Q: What is the most distinctive feature of this target site?
A: It is an arginine on a helix of TagF, a type VI secretion system-associated protein from Pseudomonadota. A glutamate and a second arginine follow close behind it, so a binder meets both charges in a small space. The sequence used here may be only one domain.

Target sequence: MSMVAPIFQAETAVGWYGKIPAAGDFVMRQLPYPLLRAWERWMQSGLNALRQQGAQMLSQHYAVAPAWNFLLPAGLGCDAVQLGCLAPSHDRVGRHYPLAAILGVPPAEFDNALLEGAAPFYRQVGEAILGAVRQGLSVEQLSDRLAAVPGDWRGRPPRGGAGDILAVLEPGAGDQGLAWPELSLSFDARGATGFWWTHQGDGAPLQTHTHNGEPDDALFARLFGPQRGDVS

Starting binder, a nanobody: QVQLQESGGGLVQAGGSLRLSCAASGSTFNIIITDWDRQAPGKQRELVATILSDGTTEYADSVKGRFTISRDNAKNTVYLQMNSLKPEDTAVYYCNAFKEVARYIIVQYWGQGTQVTVSS

Predicted starting complex, target first:
Amino acid sequence: MSMVAPIFQAETAVGWYGKIPAAGDFVMRQLPYPLLRAWERWMQSGLNALRQQGAQMLSQHYAVAPAWNFLLPAGLGCDAVQLGCLAPSHDRVGRHYPLAAILGVPPAEFDNALLEGAAPFYRQVGEAILGAVRQGLSVEQLSDRLAAVPGDWRGRPPRGGAGDILAVLEPGAGDQGLAWPELSLSFDARGATGFWWTHQGDGAPLQTHTHNGEPDDALFARLFGPQRGDVS
Amino acid sequence: QVQLQESGGGLVQAGGSLRLSCAASGSTFNIIITDWDRQAPGKQRELVATILSDGTTEYADSVKGRFTISRDNAKNTVYLQMNSLKPEDTAVYYCNAFKEVARYIIVQYWGQGTQVTVSS
């Protein structure tokens, strides 16, 4: 892997896959093939299972669900830790299908201390995803926004020199920890537990969820199916 | 506009071999990825093997060393050679292809599946 060549290397660039309202077909870029297939299998299976639970499940629950940030251990689709954001979406003619943006990090290059600087990453990725899903960004605009997300905070030393590169990339943002502060103490890059929490940039209340093993229909339903009442 | 047709499935004894074929027809230029997936009863579909347009191949750990994916461009056909078959390999095997139809736009095609049954 080369850190000086921003090319189609999944471990150094944010890839994406799914549907967006501005496009008539699936969109995909810079996603390692094993990750594309793993996400495709899960999204298709989960969406179909949710449809089968009732005629209005997609309109009443999936379509209005929040975007979810994720942190997944290596071994759940390829040998990489996965960081990113997943949102309910649809294509130009309204066919429901999610959009995911994913950064893969080899587990040998991952240290939980990197999560201390990850909040700007999750904010920027979530903003790009929600721009495509809710504001009608084109695939080119989505691509430009995701390409602008720095993937290099993980080259930062775990302690000494803290914040130098991040401070340059996000002036005025400060070191805001992830919305789930215990995450850096709990995550095991080579374990089996994935961590999911709602993206906060659109005012959604924080929800957190852990899932053991490969994503399955139960996880999909937890993220996008009926929730405990959020009535206000 | 791509149609995928699988063939070569069947019943075989453990330790035996089968060769699956996935013949593509229609507008087959710009197919960038072709896969074999499988789904056993009661389980999620899993990736078995992948071949990219540049010839690069990848395999699930459970089949490495036993299965080989290959392509015959003249016949627009992708093969899965399955050797040393085990009862755990019993599944419906699906061919799947991704075609790039425009910049950033991918269309996905599926075959109907072929049953492979490995008896002990």

Q: How does the starting binder meet the site?
A: The arginine is target R37, and its neighbors are E40 and R41. Binder D35 (CDR1) and D37 (framework) form salt bridges with R37, while binder Q108 (CDR3) hydrogen-bonds to E40. Elsewhere in CDR3, binder Y104 packs among target W16, R29, V139, E140 and S143. Binder numbering simply counts along the chain.

Q: Are these measured results?
A: No. Every structure and binding outcome here is computed, and none is an experimental finding.

## Step 1: T50L/Y104F/I106M

Q: What happens when T50L in CDR2 joins Y104F and I106M in CDR3?
A: The trio is predicted to bind worse, so the starting design stays the best design so far. Before the change, Y104 packs in its pocket, hydrogen-bonds to target S143 and pairs backbone to backbone with M28. I106 packs on M28 and makes a backbone hydrogen bond with F26, while T50 has no steady contact. The model gives no dependable placement for the variant, so its new contacts cannot be read, nor the blame assigned.

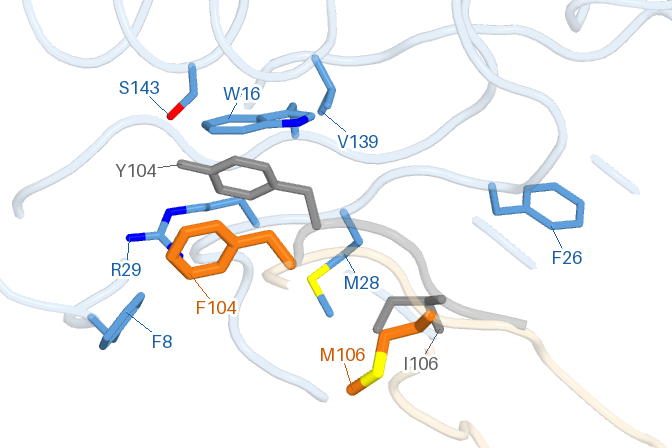
Close-up of Y104F and I106M, laid onto the earlier design's pose, with the old side chains gray, the new ones orange and target residues including W16, F26, M28 and S143 blue. Each close-up shows one of several predicted models, with close polar atoms joined by dashes; some don't hold up in repeat predictions, and the text doesn't count them.

## Step 2: D35H/N96D/Y104V

Q: What if D35H in CDR1 is combined with N96D and Y104V in CDR3?
A: This combination is computed to be far more unfavorable, and it is dropped. D35 has a salt bridge with target R37, N96 only grazes R37, and Y104 fills the pocket around W16 and V139. Valine is smaller and not aromatic, so it probably fills that pocket less well. Still, the variant has no reliable modelled position, and the three substitutions cannot be separated.

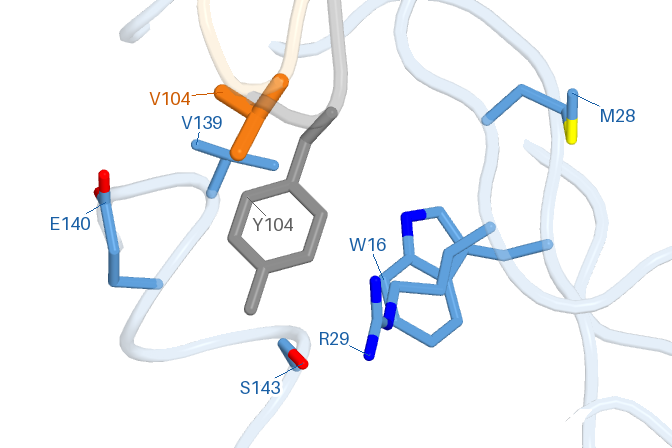
Close-up of Y104V, laid onto the earlier design's pose, with target W16, M28, R29, V139, E140 and S143.

## Step 3: V107R

Q: V107, in CDR3, packs on target D25. What does V107R do there?
A: It is predicted to bind better and becomes the best design so far. R107 still packs on D25 and adds a salt bridge with it. The likely reason is charge: arginine is positive and D25 negative, whereas valine offers only a greasy surface. The binder also shifts on the target, and framework R45 no longer sits near the like-charged R37.

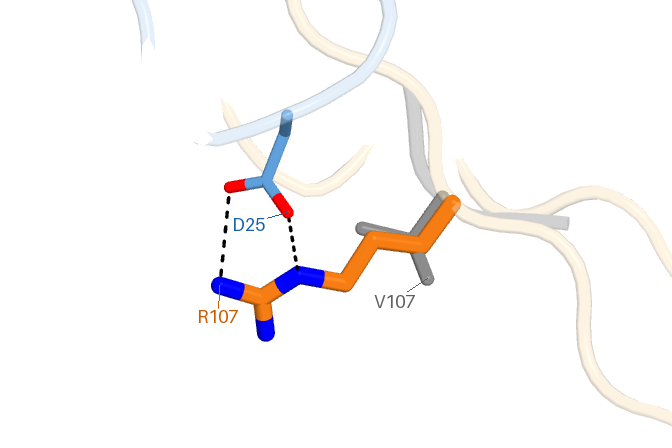
Close-up of V107R beside target D25.

## Step 4: Y59I

Q: Does Y59I, in CDR2, matter?
A: Hardly: the substitution is predicted to bind about as well as before, and it is not carried forward. Neither the tyrosine nor the isoleucine has a steady contact with the target, which fits the flat result.

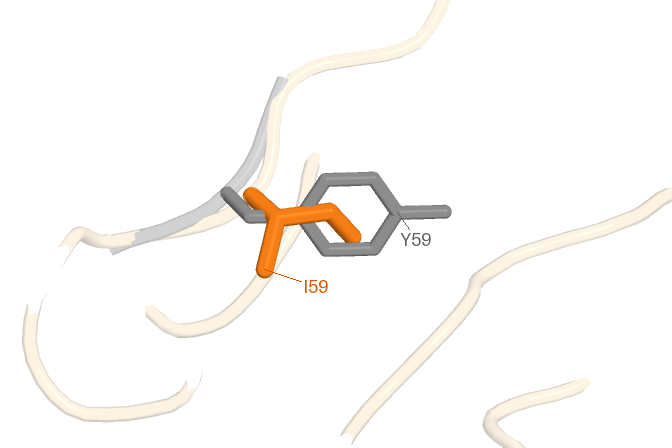
Close-up of Y59I, with the old binder laid onto the new pose and no target residue near enough to be drawn.

## Step 5: F29S/I106V/Q108R

Q: What follows from F29S in CDR1 together with I106V and Q108R in CDR3?
A: The set is computed to be favorable, and all three substitutions are carried forward. Position 29 touches nothing steadily before or after. V106 keeps the backbone hydrogen bond with target F26 and packs on F26 and M28, but gives up isoleucine's contacts with Y17 and L36. Q108 barely reaches E40, whereas R108 forms a salt bridge with it, despite lying near the like-charged R37. That new charge pair may help, though this step cannot credit any one substitution.

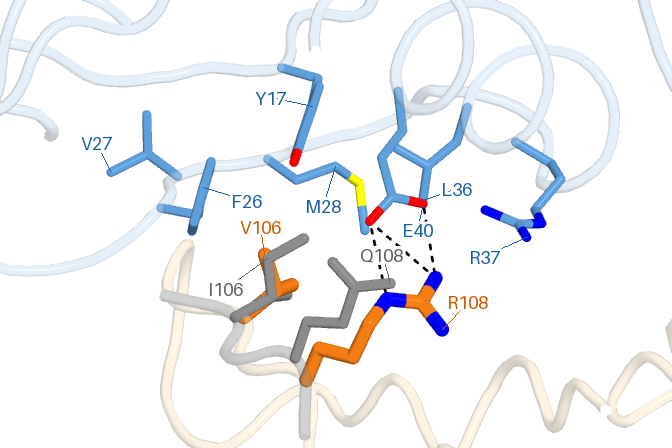
Close-up of I106V and Q108R, with target residues including F26, M28, R37 and E40.

## Step 6: D54Y

Q: D54, in CDR2, has no steady contact. Does D54Y give it a useful one?
A: The variant is predicted to bind about equally well, so the best design so far is unchanged. Y54 does pack on target Y33, and binder D35 and D37 gain salt bridges with R41. Against that, Y104 loses its hydrogen bond to S143. The contacts do not show why the sum comes out level.

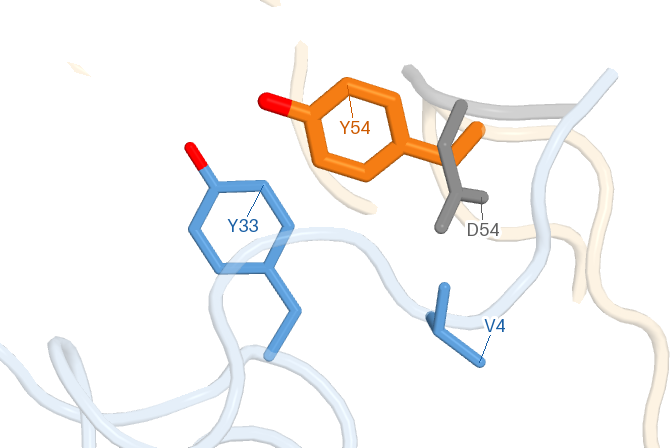
Close-up of D54Y, with target V4 and Y33.

## Step 7: Y104F

Q: What does Y104F do on its own, in the middle of CDR3?
A: Its predicted binding is about the same, and the tyrosine is retained. F104 packs on the same target residues, W16, R29, V139, E140 and S143, and keeps the backbone hydrogen bond with M28. Only the hydrogen bond to S143 goes, along with the hydroxyl. The aromatic ring probably matters more here than that hydroxyl.

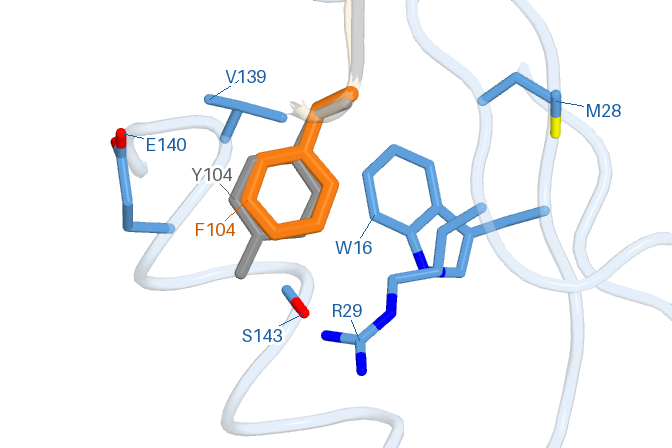
Close-up of Y104F, with target W16, M28, R29, V139, E140 and S143.

## Step 8: I32M/I105V/R107L

Q: How do I32M in CDR1 and I105V and R107L in CDR3 fare together?
A: They are computed to be unfavorable and are set aside. M32 keeps target Y33 and adds M28, and V105 still packs on D25. L107, however, loses the salt bridge with D25 and only brushes F26. Loss of that charge pair is a plausible cause, but the substitutions were made together.

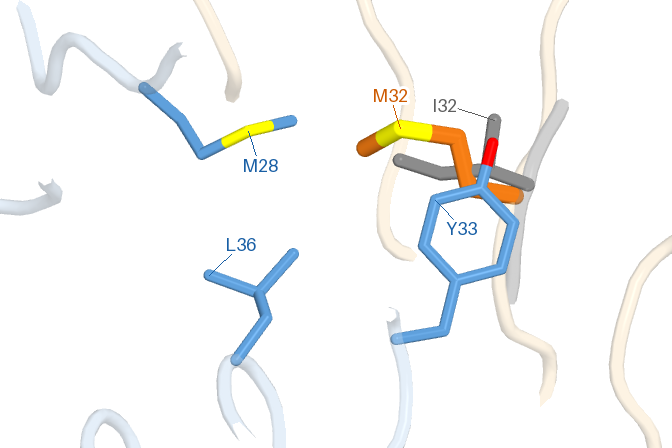
Close-up of I32M, with target M28, Y33 and L36.

## Step 9: Y104F/I105V/R108T

Q: What if Y104F, I105V and R108T, all in CDR3, are combined?
A: The model expects worse binding, and none of the three is kept. F104 and V105 largely hold their predecessors' packing, although the hydrogen bond to target S143 is gone. R108 had a salt bridge with E40, while T108 scarcely touches it. Threonine carries no charge to replace that pairing, which may explain the loss, though the trio does not prove it.

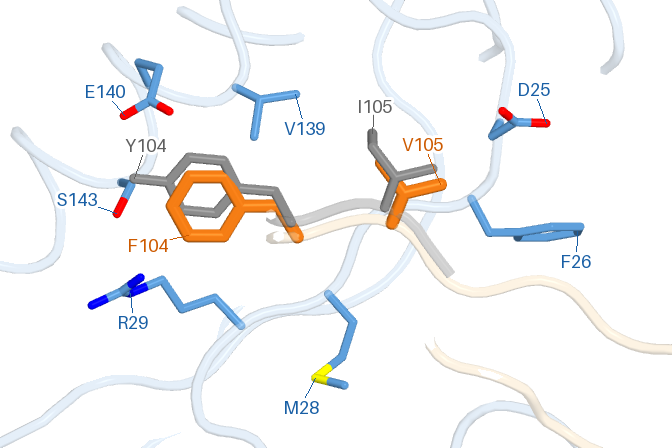
Close-up of Y104F and I105V, with target residues including D25, F26, M28 and S143.

## Step 10: R108V

Q: And R108V alone, at the CDR3 position facing E40?
A: This one is predicted to bind far worse, so R108 stays. V108 packs on target E40 but cannot form a salt bridge with it. The binder shifts, and F98 gains packing on R37 and E40 while losing Y17. The missing charge is the likeliest problem, since the extra packing does not make up for it.

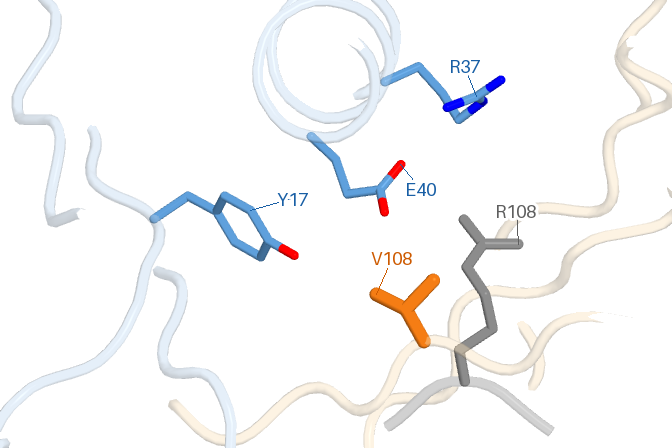
Close-up of R108V, with target Y17, R37 and E40.

## Step 11: R107G

Q: What does R107G do at the CDR3 position beside D25?
A: It is computed to be unfavorable and is not adopted. R107 has a salt bridge with target D25, and G107 has no steady contact at all. Glycine has no side chain to reach the acid, a simple explanation for the result. New salt bridges from D35 and D37 to R41 do not rescue it.

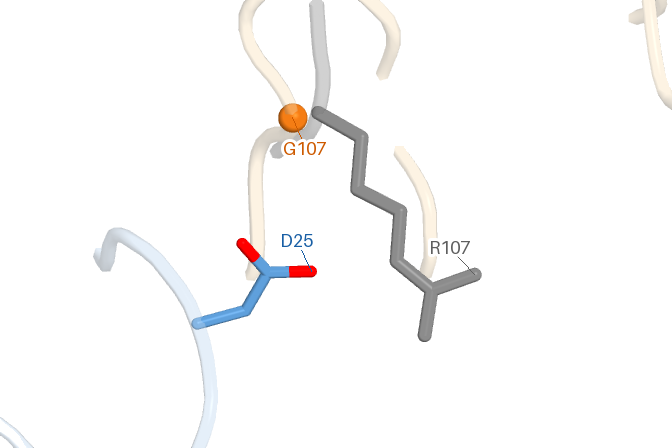
Close-up of R107G beside target D25.

## Step 12: I33R/E58D/V106P

Q: What is the effect of I33R in CDR1, E58D in CDR2 and V106P in CDR3?
A: Binding is predicted to be far worse, leaving the best design so far in place. I33 packs on target R37, E58 lightly touches P34, and V106 makes a backbone hydrogen bond with F26. No trustworthy pose emerges for the variant. Proline lacks the backbone N-H of other residues and R33 would bring a like charge towards R37, so either could hurt, but the test cannot say which.

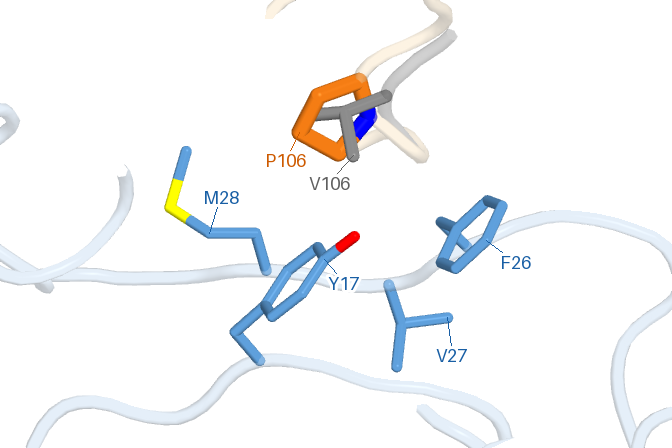
Close-up of V106P, laid onto the earlier design's pose, with target Y17, F26, V27 and M28.

## Step 13: R107Y

Q: Can an aromatic side chain serve at position 107, as R107Y?
A: Not according to the model, which predicts far worse binding, and the arginine remains. Y107 barely meets target D25, where R107 has a salt bridge. Tyrosine is large but uncharged, so size alone probably cannot replace the positive charge. The pose also shifts, and D35 loses its salt bridge with R37.

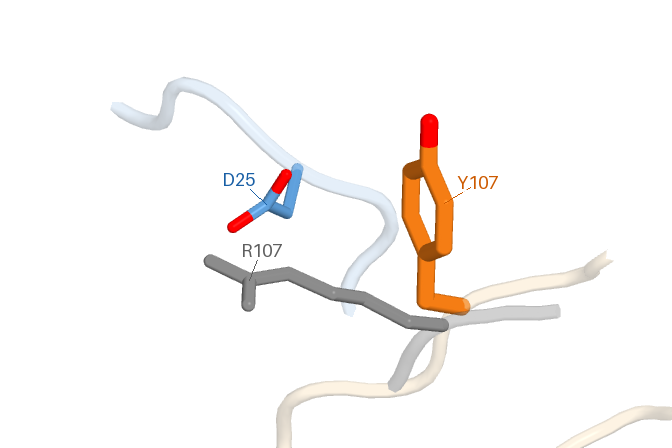
Close-up of R107Y beside target D25.

## Step 14: I33A

Q: I33, in CDR1, packs on target R37. What does trimming it with I33A do?
A: The substitution is predicted to bind far better and becomes the best design so far. A33 packs on target Y33 instead. The binder shifts, D35 gains packing and a hydrogen bond with Y33, and D37 gains a salt bridge with R37. L52 loses P34 and F98 loses Y17. The smaller alanine may make room for this closer fit around Y33 and R37.

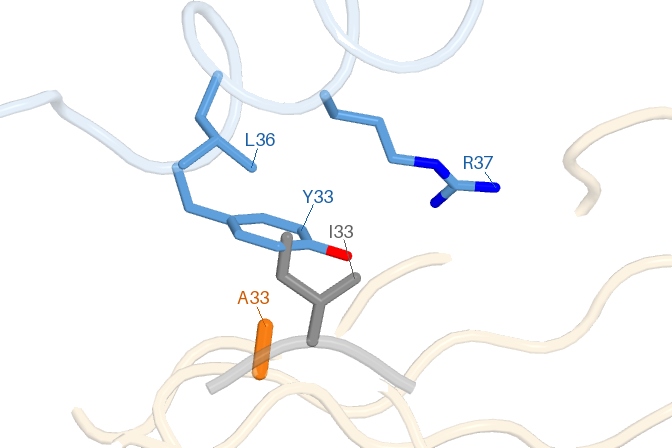
Close-up of I33A, with target Y33, L36 and R37.

## Step 15: R108F

Q: With A33 in place, how does R108F compare in CDR3?
A: It is computed to be unfavorable, and R108 is retained. In this pose R108 hydrogen-bonds to target Y33, packs on R37 and forms a salt bridge with E40. F108 packs on Y17, R37 and E40 but loses both polar links. As with valine, greasy contact probably does not repay the lost charge pair.

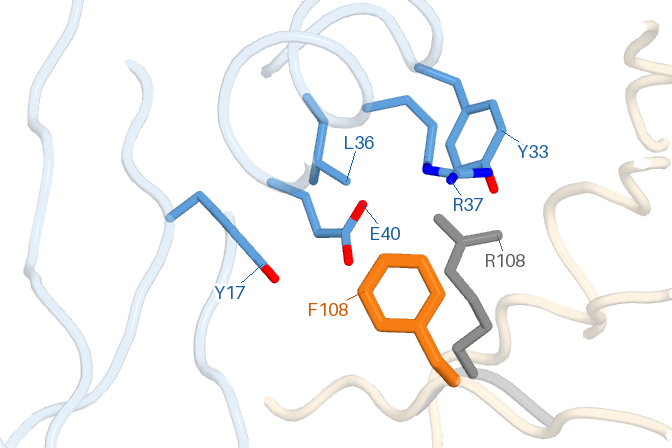
Close-up of R108F, with target Y17, Y33, L36, R37 and E40.

## The final design

Q: Which design finishes best?
A: It is the one from step 14, carrying F29S, I33A, I106V, V107R and Q108R. It is predicted to bind far better than the starting design.

Final binder: QVQLQESGGGLVQAGGSLRLSCAASGSTSNIIATDWDRQAPGKQRELVATILSDGTTEYADSVKGRFTISRDNAKNTVYLQMNSLKPEDTAVYYCNAFKEVARYIVRRYWGQGTQVTVSS

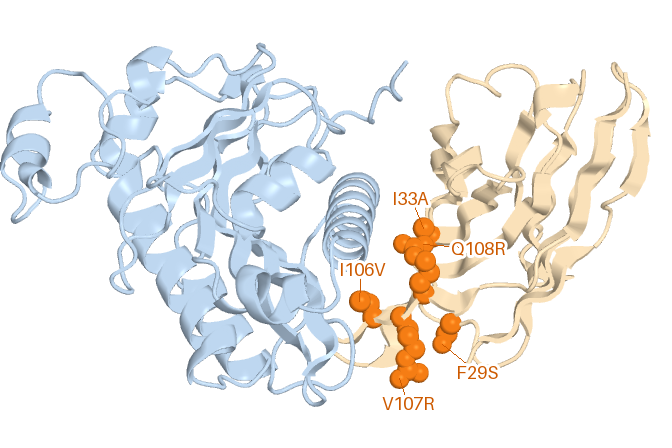
The whole final complex, with the target pale blue, the binder pale orange and the side chains that differ from the start shown as orange spheres.

Q: What does this target want from a binder?
A: The predictions favor charges that answer its own. Position 107 needs a positive side chain for target D25: arginine beats the original valine, and glycine and tyrosine both fall short. Position 108 favors arginine for E40, since valine and phenylalanine each cost predicted binding.

Position 33 favors a small side chain: alanine far outdoes isoleucine beside target Y33 and R37. Position 104 favors an aromatic ring among W16, R29 and V139, with the hydroxyl apparently optional. D35 and D37 suit the arginines R37 and R41, though neither was tested alone. V106 keeps a backbone hydrogen bond with F26, and proline there is a doubtful choice, tried only in company.

The main thing to avoid is trading a charge pair at 107 or 108 for greasy or missing side chains. Positions 54 and 59 appear tolerant in the single changes tried, so they offer little predicted gain.